# Shaping a nanobody against an Hpt domain protein

The target is an Hpt domain-containing protein from Oligoflexales, and the sequence here may cover just one domain of it. The site combines a helical surface with a strand near the end of the chain.

Target: MLIEVDKELEDVFPVYIRNRQEDLMNLEISLERKDFDVLKQIGHKVAGNAAGYGLQDLGKFAKDLESSAADKKLDECQKLVVQMKDYIKGLELKFV

Starting binder, a 112-residue nanobody: EVQLVESGGGLVQAGGSLRLSCVASGINISGRIMAWYRQPPGNERDWVATIVNKATAEADSVKGRFTVSRDNAKNTLYLQMNSLEPEDTATYYCWDQKTDIWGQGTLVTVSS

Modelled complex:
Amino acid sequence: MLIEVDKELEDVFPVYIRNRQEDLMNLEISLERKDFDVLKQIGHKVAGNAAGYGLQDLGKFAKDLESSAADKKLDECQKLVVQMKDYIKGLELKFV
Amino acid sequence: EVQLVESGGGLVQAGGSLRLSCVASGINISGRIMAWYRQPPGNERDWVATIVNKATAEADSVKGRFTVSRDNAKNTLYLQMNSLEPEDTATYYCWDQKTDIWGQGTLVTVSS
């Protein structure tokens, strides 16, 4: 998926995406442990920052993850973490 | 099918330099999110550096000493390592985010 990102963000995008890759690892661990507090916290964080990097769909998935974790809906959390992982894995970026 | 092949590792004295190469086949590395990781003996794999287009980020422990770059014409990712320290001793791996494929690794040993 080709995403157009503001060129002013190019210099910071590598650290941003590296941090999201770490978040995905922690989300997968938290699913195994059924740790809804961590799922909610990461969901909240990513929902708050993703749109500013042009990643609106990631932000939407993360917001839904925050809500599903608050409701302790494990199956929905699992589905949303897969969606977030697939979104990040499929990124193709153009800085404009 | 998709392969990442690291090379350039070896034995070097502290303070020395090495340049690692990661030659890709089966994919075009242009514009991809790619990274270097390292695994010290007996430890977990640690992030070293990430490249997105032309922009890079490096782990704090290597910032200012290591530089990641790529040559799209050669389909090759590089890691320039300067001012090497014994703590840099590790197997270094190239990684492609989209395919989640790792190279076989290249061993760097830094002697004091």
């Amino acid at each position: 998926m080709l995403i157009e990102v503001d060129k002013e963000l190019e210099d910071v995008f590598p650290v941003y995406i590296r941090n999201r890759q770490e978040d995905l690892m922690n989300l997968e661990i938290s699913l195994e442990r059924k740790d809804f507090d961590v799922l909610k916290q990461i969901g909240h964080k990513v929902a708050g920052n993703a749109a500013g990097y042009g990643l609106q769909d990631l932000g939407k998935f993360a917001k839904d993850l925050e809500s599903s974790a608050a409701d302790k809906k494990l199956d929905e959390c699992q589905k949303l973490v897969v969606q977030m992982k697939d979104y990040i894995k499929g990124l193709e970026l153009k800085f404009v | 099918e998709v392969q990442l092949v690291e090379s350039g590792g070896g034995l070097v004295q502290a303070g020395g330099s090495l340049r690692l190469s990661c030659v890709a086949s089966g994919i075009n590395i242009s514009g991809r999110i790619m990274a270097w990781y390292r695994q010290p003996p007996g430890n977990e794999r640690d992030w070293v550096a990430t490249i997105v287009n032309k922009a890079t980020a490096e782990a704090d422990s290597v910032k200012g000493r290591f530089t990641v770059s790529r040559d799209n014409a050669k389909n090759t990712l590089y890691l320039q390592m300067n001012s090497l320290e014994p703590e840099d001793t590790a197997t270094y791996y190239c990684w492609d985010q989209k395919t989640d494929i790792w190279g076989q690794g290249t061993l760097v040993t830094v002697s004091s």

Residues are numbered sequentially along each chain, without an antibody scheme. All structures and outcomes here are computed predictions about the interface, not measurements.

Initially, the binder's CDR2 loop covers target Pro14 and Phe95, CDR1 touches target Ile17, and CDR3 reaches target Gln21, Ile88 and Glu92. Each trial alters the binder and is compared with the running best, which stays in place unless a change is kept.

## Trial 1: alanine 55 to glycine, threonine 56 to serine

Does this pair make a stronger binder, a weaker binder, or no difference?

Prediction: A much weaker binder.

In CDR2, Ala55 rests against target Glu10, Asp11 and Pro14, while Thr56 only grazes the surface. Each change removes a methyl group, and no reliable pose emerges. Glycine may also loosen the loop, but the effects cannot be separated.

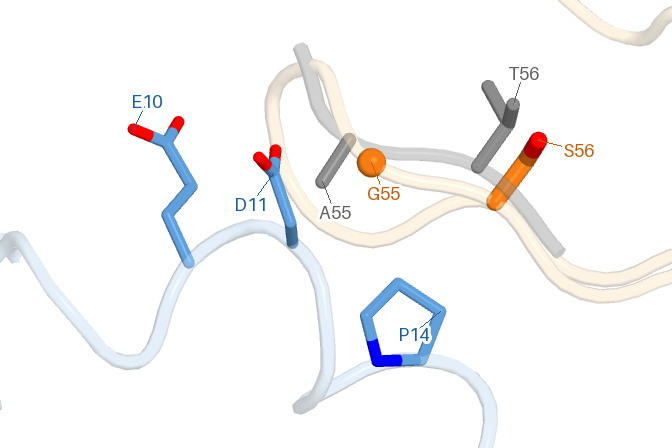
Alanine 55 to glycine and threonine 56 to serine near target Glu10, Asp11 and Pro14, with old side chains gray, new ones orange and target residues blue. Throughout, dashed lines are the polar contacts of just the one model drawn; the discussion ignores those that don't recur across predictions.

## Trial 2: valine 52 to isoleucine, alanine 55 to valine

How would you summarise the consequence for binding?

Prediction: Greatly reduced binding.

Both CDR2 residues lie against target Pro14, and Val52 also meets Phe95. With both enlarged, the binder has no convincing placement. Crowding around the proline is one possible reason.

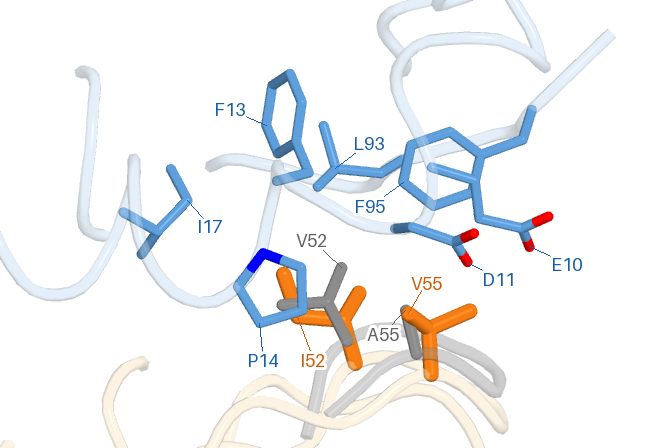
Valine 52 to isoleucine and alanine 55 to valine, around target Glu10, Pro14 and Phe95.

## Trial 3: alanine 55 to serine, tryptophan 95 to arginine

Tighter or looser binding after these changes?

Prediction: Far looser.

Serine brings a hydroxyl to the contact with target Pro14. In CDR3, a flexible, charged chain replaces the ring lying on target Gln21. The pose becomes uncertain, and either change could be responsible.

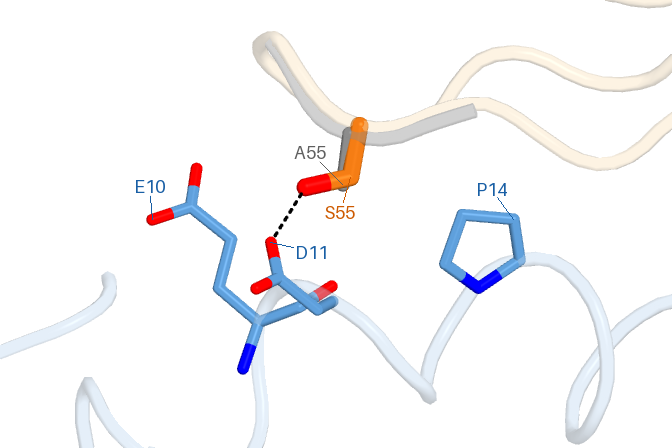
Alanine 55 to serine, beside target Glu10, Asp11 and Pro14.

## Trial 4: asparagine 53 to glutamine, glutamine 97 to serine

Which bin does this pair belong in: stronger, weaker or unchanged?

Prediction: A stronger binder.

In CDR2, the longer Gln53 trades a hydrogen bond to target Glu10 for one to the backbone of target Leu93, still resting on Phe95. In CDR3, Ser97 preserves the hydrogen bond to target Gln21 but gives up Ile88. Binder Asp100 also gains a salt bridge with target Lys85.

Neither change can take the credit alone. Both enter the running best.

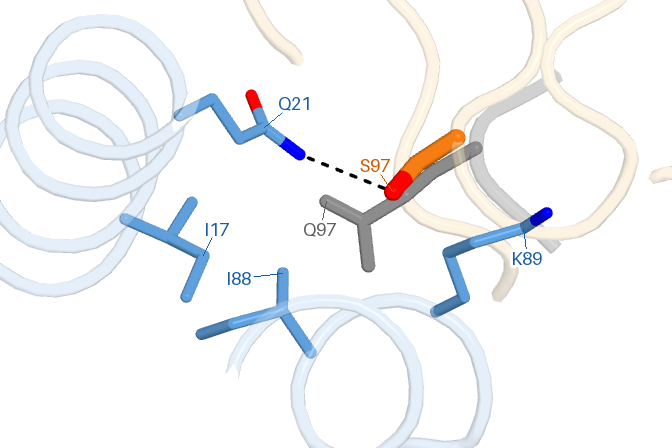
Glutamine 97 to serine, among target Ile17, Gln21, Ile88 and Lys89.

## Trial 5: threonine 50 to valine

What does this change do to binding?

Prediction: It sharply reduces binding.

Thr50, in CDR2, sits against target Pro14. Valine has nearly the same shape, with a methyl replacing the hydroxyl, yet no dependable pose is found. The hydroxyl may matter, although it forms no hydrogen bond to the target that would explain this.

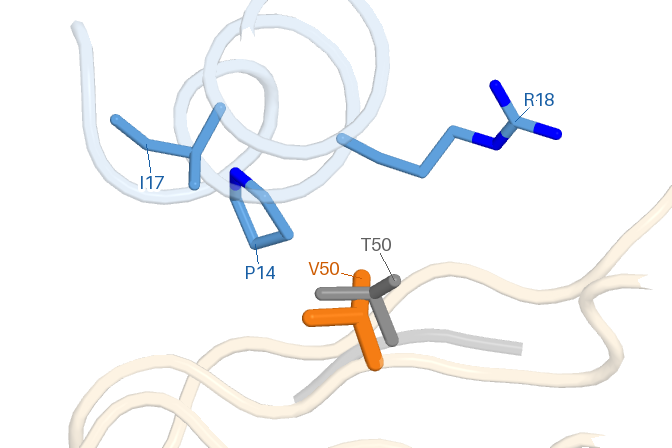
Threonine 50 to valine, beside target Pro14, Ile17 and Arg18.

## Trial 6: valine 52 to isoleucine

Is binding tighter or looser with this change alone?

Prediction: Neither, really.

Ile52 keeps target Pro14 and Phe95 and extends to Phe13, Ile17 and Leu93. Meanwhile, binder Asp100 loses its salt bridge, perhaps offsetting the extra packing. Valine stays. Since isoleucine is tolerated here, Val55 becomes the likelier culprit in trial 2.

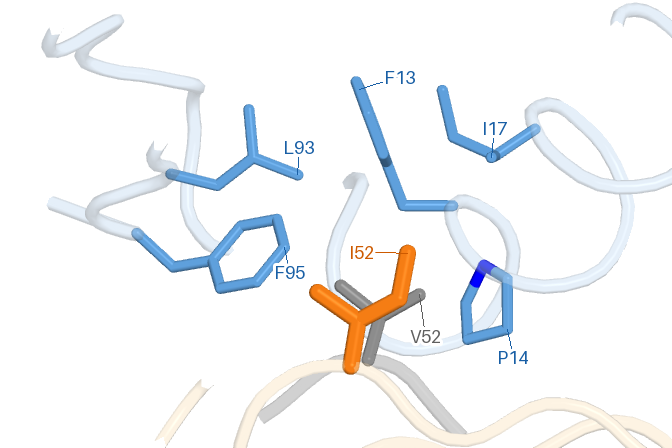
Valine 52 to isoleucine, among target Phe13, Pro14, Ile17, Leu93 and Phe95.

## Trial 7: alanine 55 to tyrosine

Stronger binder, weaker binder, or no change?

Prediction: A much weaker binder.

A large ring replaces the methyl against target Glu10 and Pro14, leaving no credible pose. Tyrosine probably cannot fit. Variants carrying the smaller glycine, serine and valine also fared badly, though each had a second change, so this spot may need alanine's particular size and nonpolar character.

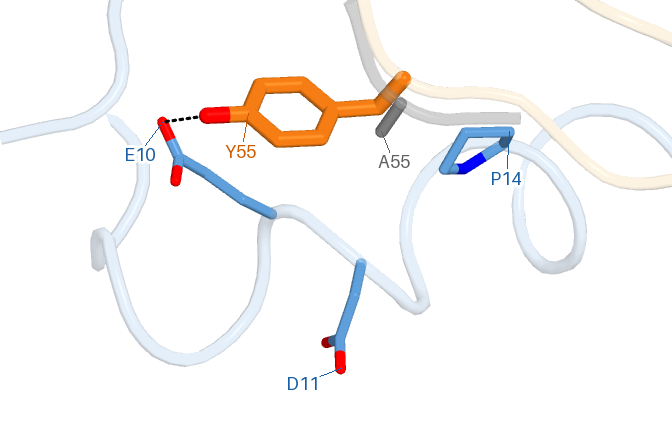
Alanine 55 to tyrosine, beside target Glu10, Asp11 and Pro14.

## Trial 8: threonine 56 to serine, tryptophan 95 to leucine

How is binding affected in this variant?

Prediction: Greatly reduced binding.

Ser56 remains marginal, like the threonine before it. Leu95 makes no steady contact where tryptophan covered target Gln21. Binder Thr50 leaves target Pro14, Ser97 loses its hydrogen bond, and Asp100 loses its salt bridge.

New bonds from binder Gly31 to the target Leu93 backbone, and from binder Arg32 to target Glu92, do not compensate. The missing ring is the likelier cause, though it is not tested alone.

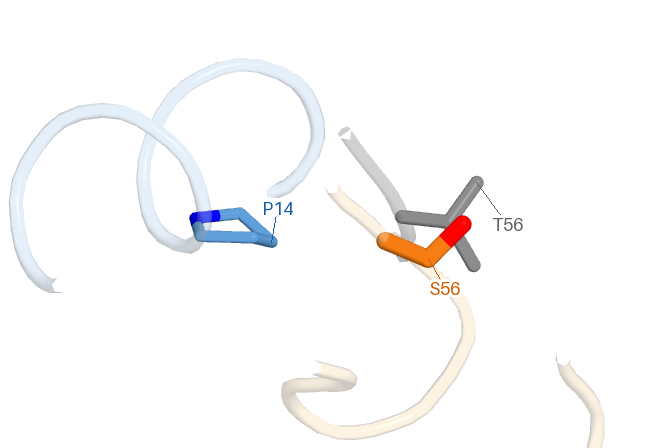
Threonine 56 to serine, near target Pro14.

## Trial 9: glutamine 53 to leucine

Do you expect tighter or looser binding?

Prediction: Tighter.

Leucine gives up the backbone hydrogen bond to target Leu93 and instead packs against both Leu93 and Phe95. A nonpolar side chain seems to suit this greasy stretch of strand, even though binder Lys98 loses its salt bridge with target Glu92. Leu53 joins the running best.

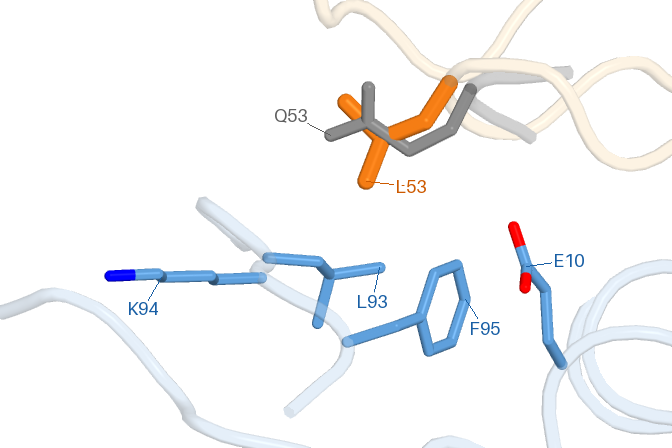
Glutamine 53 to leucine, beside target Glu10, Leu93, Lys94 and Phe95.

## Trial 10: aspartate 100 to tryptophan

Would you sort this as stronger, weaker or unchanged?

Prediction: A stronger binder.

In the running best, Asp100 of CDR3 only brushes target Lys85 and Lys89. Tryptophan lies against both and reaches Gln21, Leu24 and Met25. Binder Ile33 also gains target Leu93, and binder Trp95 gains Met25.

Lysine's charge sits at the end of a hydrocarbon chain, so a broad ring can plausibly bury those chains together with the nearby leucine and methionine. Trp100 is kept.

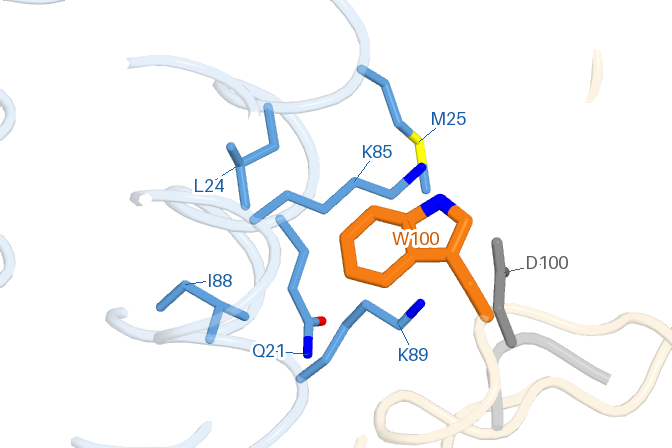
Aspartate 100 to tryptophan, among target Gln21, Leu24, Met25, Lys85, Ile88 and Lys89.

## Trial 11: isoleucine 33 to tyrosine, threonine 56 to glutamine

What is the consequence of this pair for binding?

Prediction: Greatly reduced binding.

Ile33, in CDR1, nestles against target Ile17 and Leu93, while Thr56 hardly meets Pro14. With both enlarged, the binder cannot be placed with confidence. A bulky ring with a hydroxyl may suit the aliphatic contact poorly, but glutamine could contribute too.

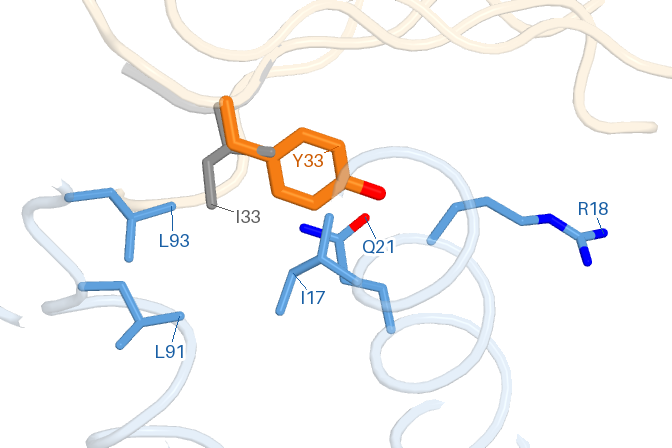
Isoleucine 33 to tyrosine, laid onto the earlier design's pose near target Ile17, Gln21 and Leu93.

## Trial 12: threonine 50 to proline

Does binding tighten or loosen?

Prediction: It loosens greatly.

No trustworthy pose remains to replace threonine's contact with target Pro14. Like valine, proline lacks the hydroxyl. It also removes a backbone hydrogen-bond donor and may distort the start of CDR2.

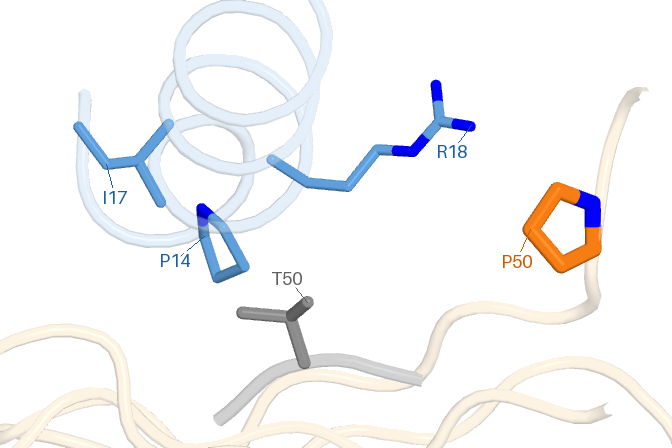
Threonine 50 to proline, laid onto the earlier design's pose near target Pro14, Ile17 and Arg18.

## Trial 13: tryptophan 100 to glutamine

Is this binder stronger, weaker or the same?

Prediction: A weaker binder.

Glutamine retains target Lys89 but loses Gln21, Leu24, Met25 and Lys85. Binder Trp95 also slips off Met25. With aspartate and glutamine both behind tryptophan, broad nonpolar coverage appears to be what this patch rewards.

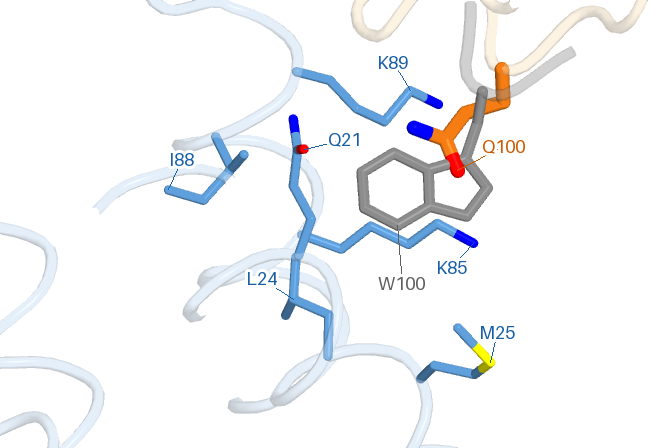
Tryptophan 100 to glutamine, among target Gln21, Leu24, Met25, Lys85, Ile88 and Lys89.

## Trial 14: isoleucine 33 to leucine, serine 97 to glycine

How would you sum up the effect on binding?

Prediction: Greatly reduced binding.

Leucine shifts the branch point of the side chain facing target Ile17 and Leu93. Glycine removes the hydroxyl available to bond with target Gln21. No reliable pose results, and the blame cannot be divided.

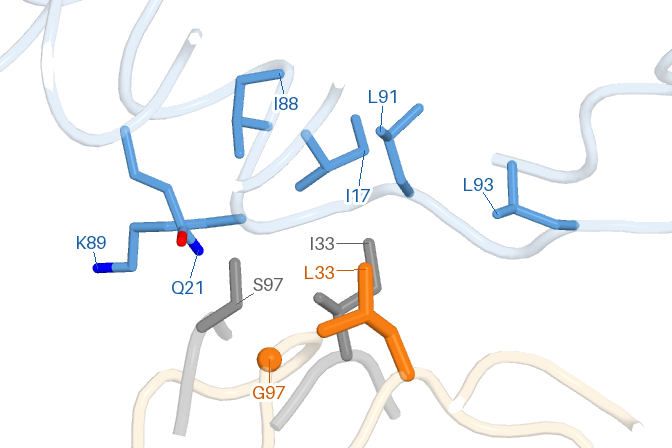
Isoleucine 33 to leucine and serine 97 to glycine, around target Ile17, Gln21, Ile88 and Leu93.

## Trial 15: leucine 53 to methionine, threonine 99 to tyrosine

Tighter or looser with this pair?

Prediction: Looser.

Met53 holds target Phe95 but loses Leu93, as does binder Ile33. In CDR3, Tyr99 merely skims target Lys89, just as threonine did. The lost packing on Leu93 is the more apparent explanation, though neither change is isolated.

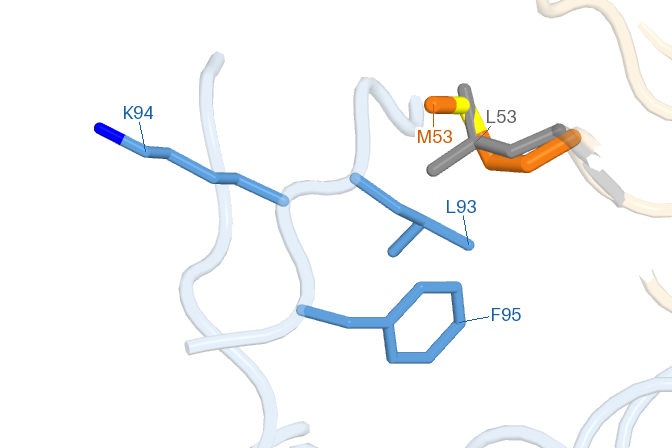
Leucine 53 to methionine, beside target Leu93, Lys94 and Phe95.

## Trial 16: isoleucine 33 to valine

Where does this one fall: stronger, weaker or unchanged?

Prediction: A much weaker binder.

One carbon shorter, valine only grazes target Ile17, Gln21 and Leu93, where isoleucine sat firmly on Ile17 and Leu93. Binder Trp100 also loses target Gln21. Isoleucine's full reach seems necessary to fill this space.

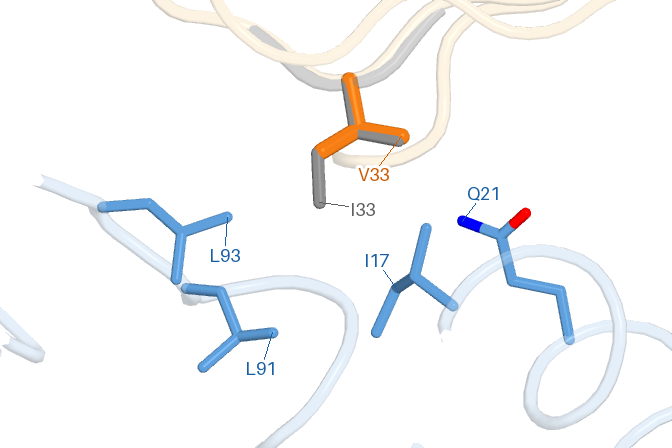
Isoleucine 33 to valine, among target Ile17, Gln21, Leu91 and Leu93.

## Trial 17: threonine 50 to arginine

What follows for binding?

Prediction: Greatly reduced binding.

Arginine puts a long, positive side chain at the contact with target Pro14, near Arg18, and the pose is no longer credible. Crowding or repulsion may contribute. Neither explains valine's result, so the position seems to need threonine's combination of compactness and a hydroxyl.

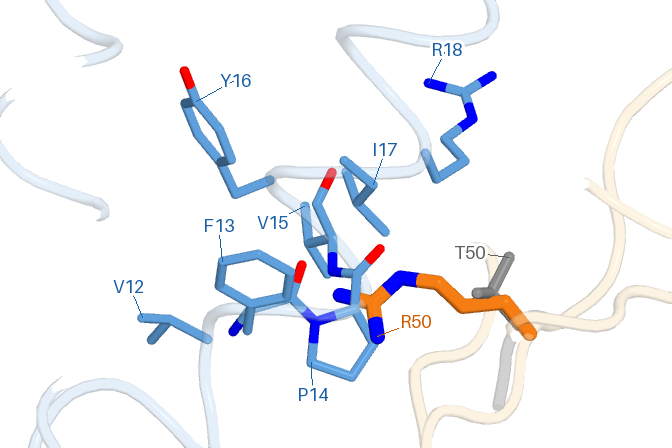
Threonine 50 to arginine, laid onto the earlier design's pose along the target from Val12 to Arg18.

## Trial 18: leucine 53 to tryptophan, lysine 98 to aspartate

Will binding be tighter or looser?

Prediction: Far looser.

Tryptophan may be too large for leucine's place on target Leu93 and Phe95. Lys98 has only slight contact with target Lys89 and Glu92, but aspartate reverses its charge near that glutamate. Without a convincing pose, both explanations remain open.

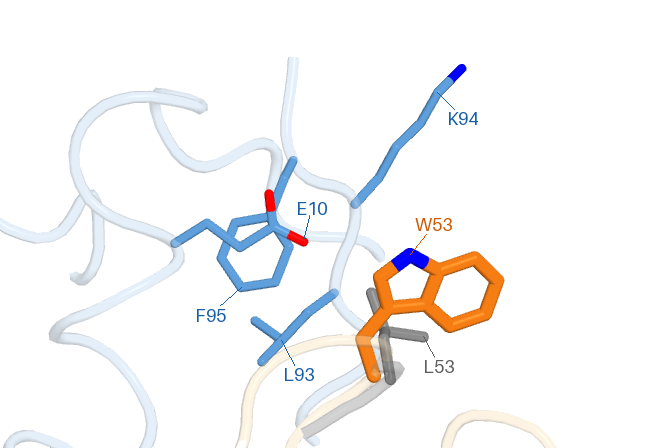
Leucine 53 to tryptophan, laid onto the earlier design's pose near target Glu10, Leu93, Lys94 and Phe95.

## Trial 19: isoleucine 33 to phenylalanine

Stronger, weaker or no change?

Prediction: A much weaker binder.

Phenylalanine keeps target Ile17 and Leu93 and adds Phe13 and Leu91, so the contacts alone do not explain the result. Taken with the smaller valine, it suggests that exact shape matters more here than touching extra residues.

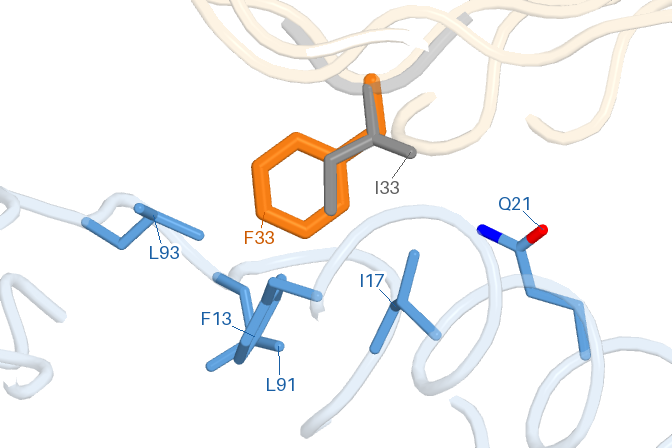
Isoleucine 33 to phenylalanine, among target Phe13, Ile17, Gln21, Leu91 and Leu93.

## The overall best design

The best design comes from trial 10. Relative to the start, it carries asparagine 53 to leucine, glutamine 97 to serine and aspartate 100 to tryptophan. It is predicted to bind far better, with a confidently modelled interface.

Final binder: EVQLVESGGGLVQAGGSLRLSCVASGINISGRIMAWYRQPPGNERDWVATIVLKATAEADSVKGRFTVSRDNAKNTLYLQMNSLEPEDTATYYCWDSKTWIWGQGTLVTVSS

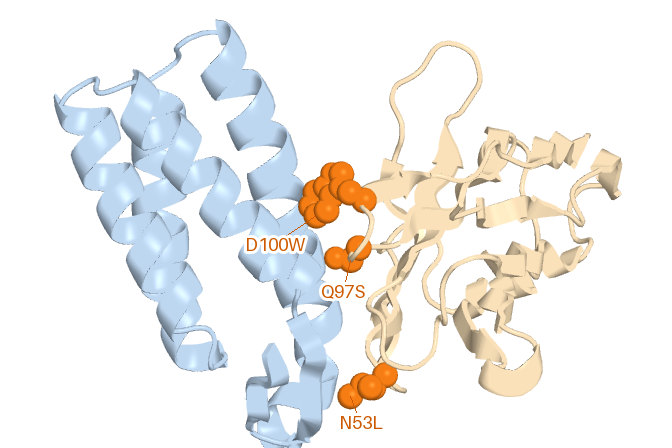
The whole final complex, with the target pale blue, the binder pale orange and side chains that differ from the start as orange spheres.

## What does this target want from a binder?

The predictions favor closely fitted, mostly nonpolar packing. Around target Pro14, they favor compact binder residues: Thr50, Ala55, and valine or isoleucine at 52. Binder Ile33 fits against target Ile17 and Leu93, while Leu53 covers Leu93 and Phe95.

Around target Gln21 and Met25, they favor broad rings at binder positions 95 and 100, with Trp100 extending to Leu24, Lys85 and Lys89. Binder Ser97 supplies a hydrogen bond to Gln21. Binder Trp47, Ala57 and Trp102 complete the interface against target Arg18, Val15 and Met25 respectively, though none is varied.

The predictions argue against replacing Ile33, Thr50 or Ala55, even with close relatives, and against giving up the ring at 95 or 100. Extra contacts and salt bridges do not reliably improve predicted binding, so they are not worth pursuing at the expense of fit.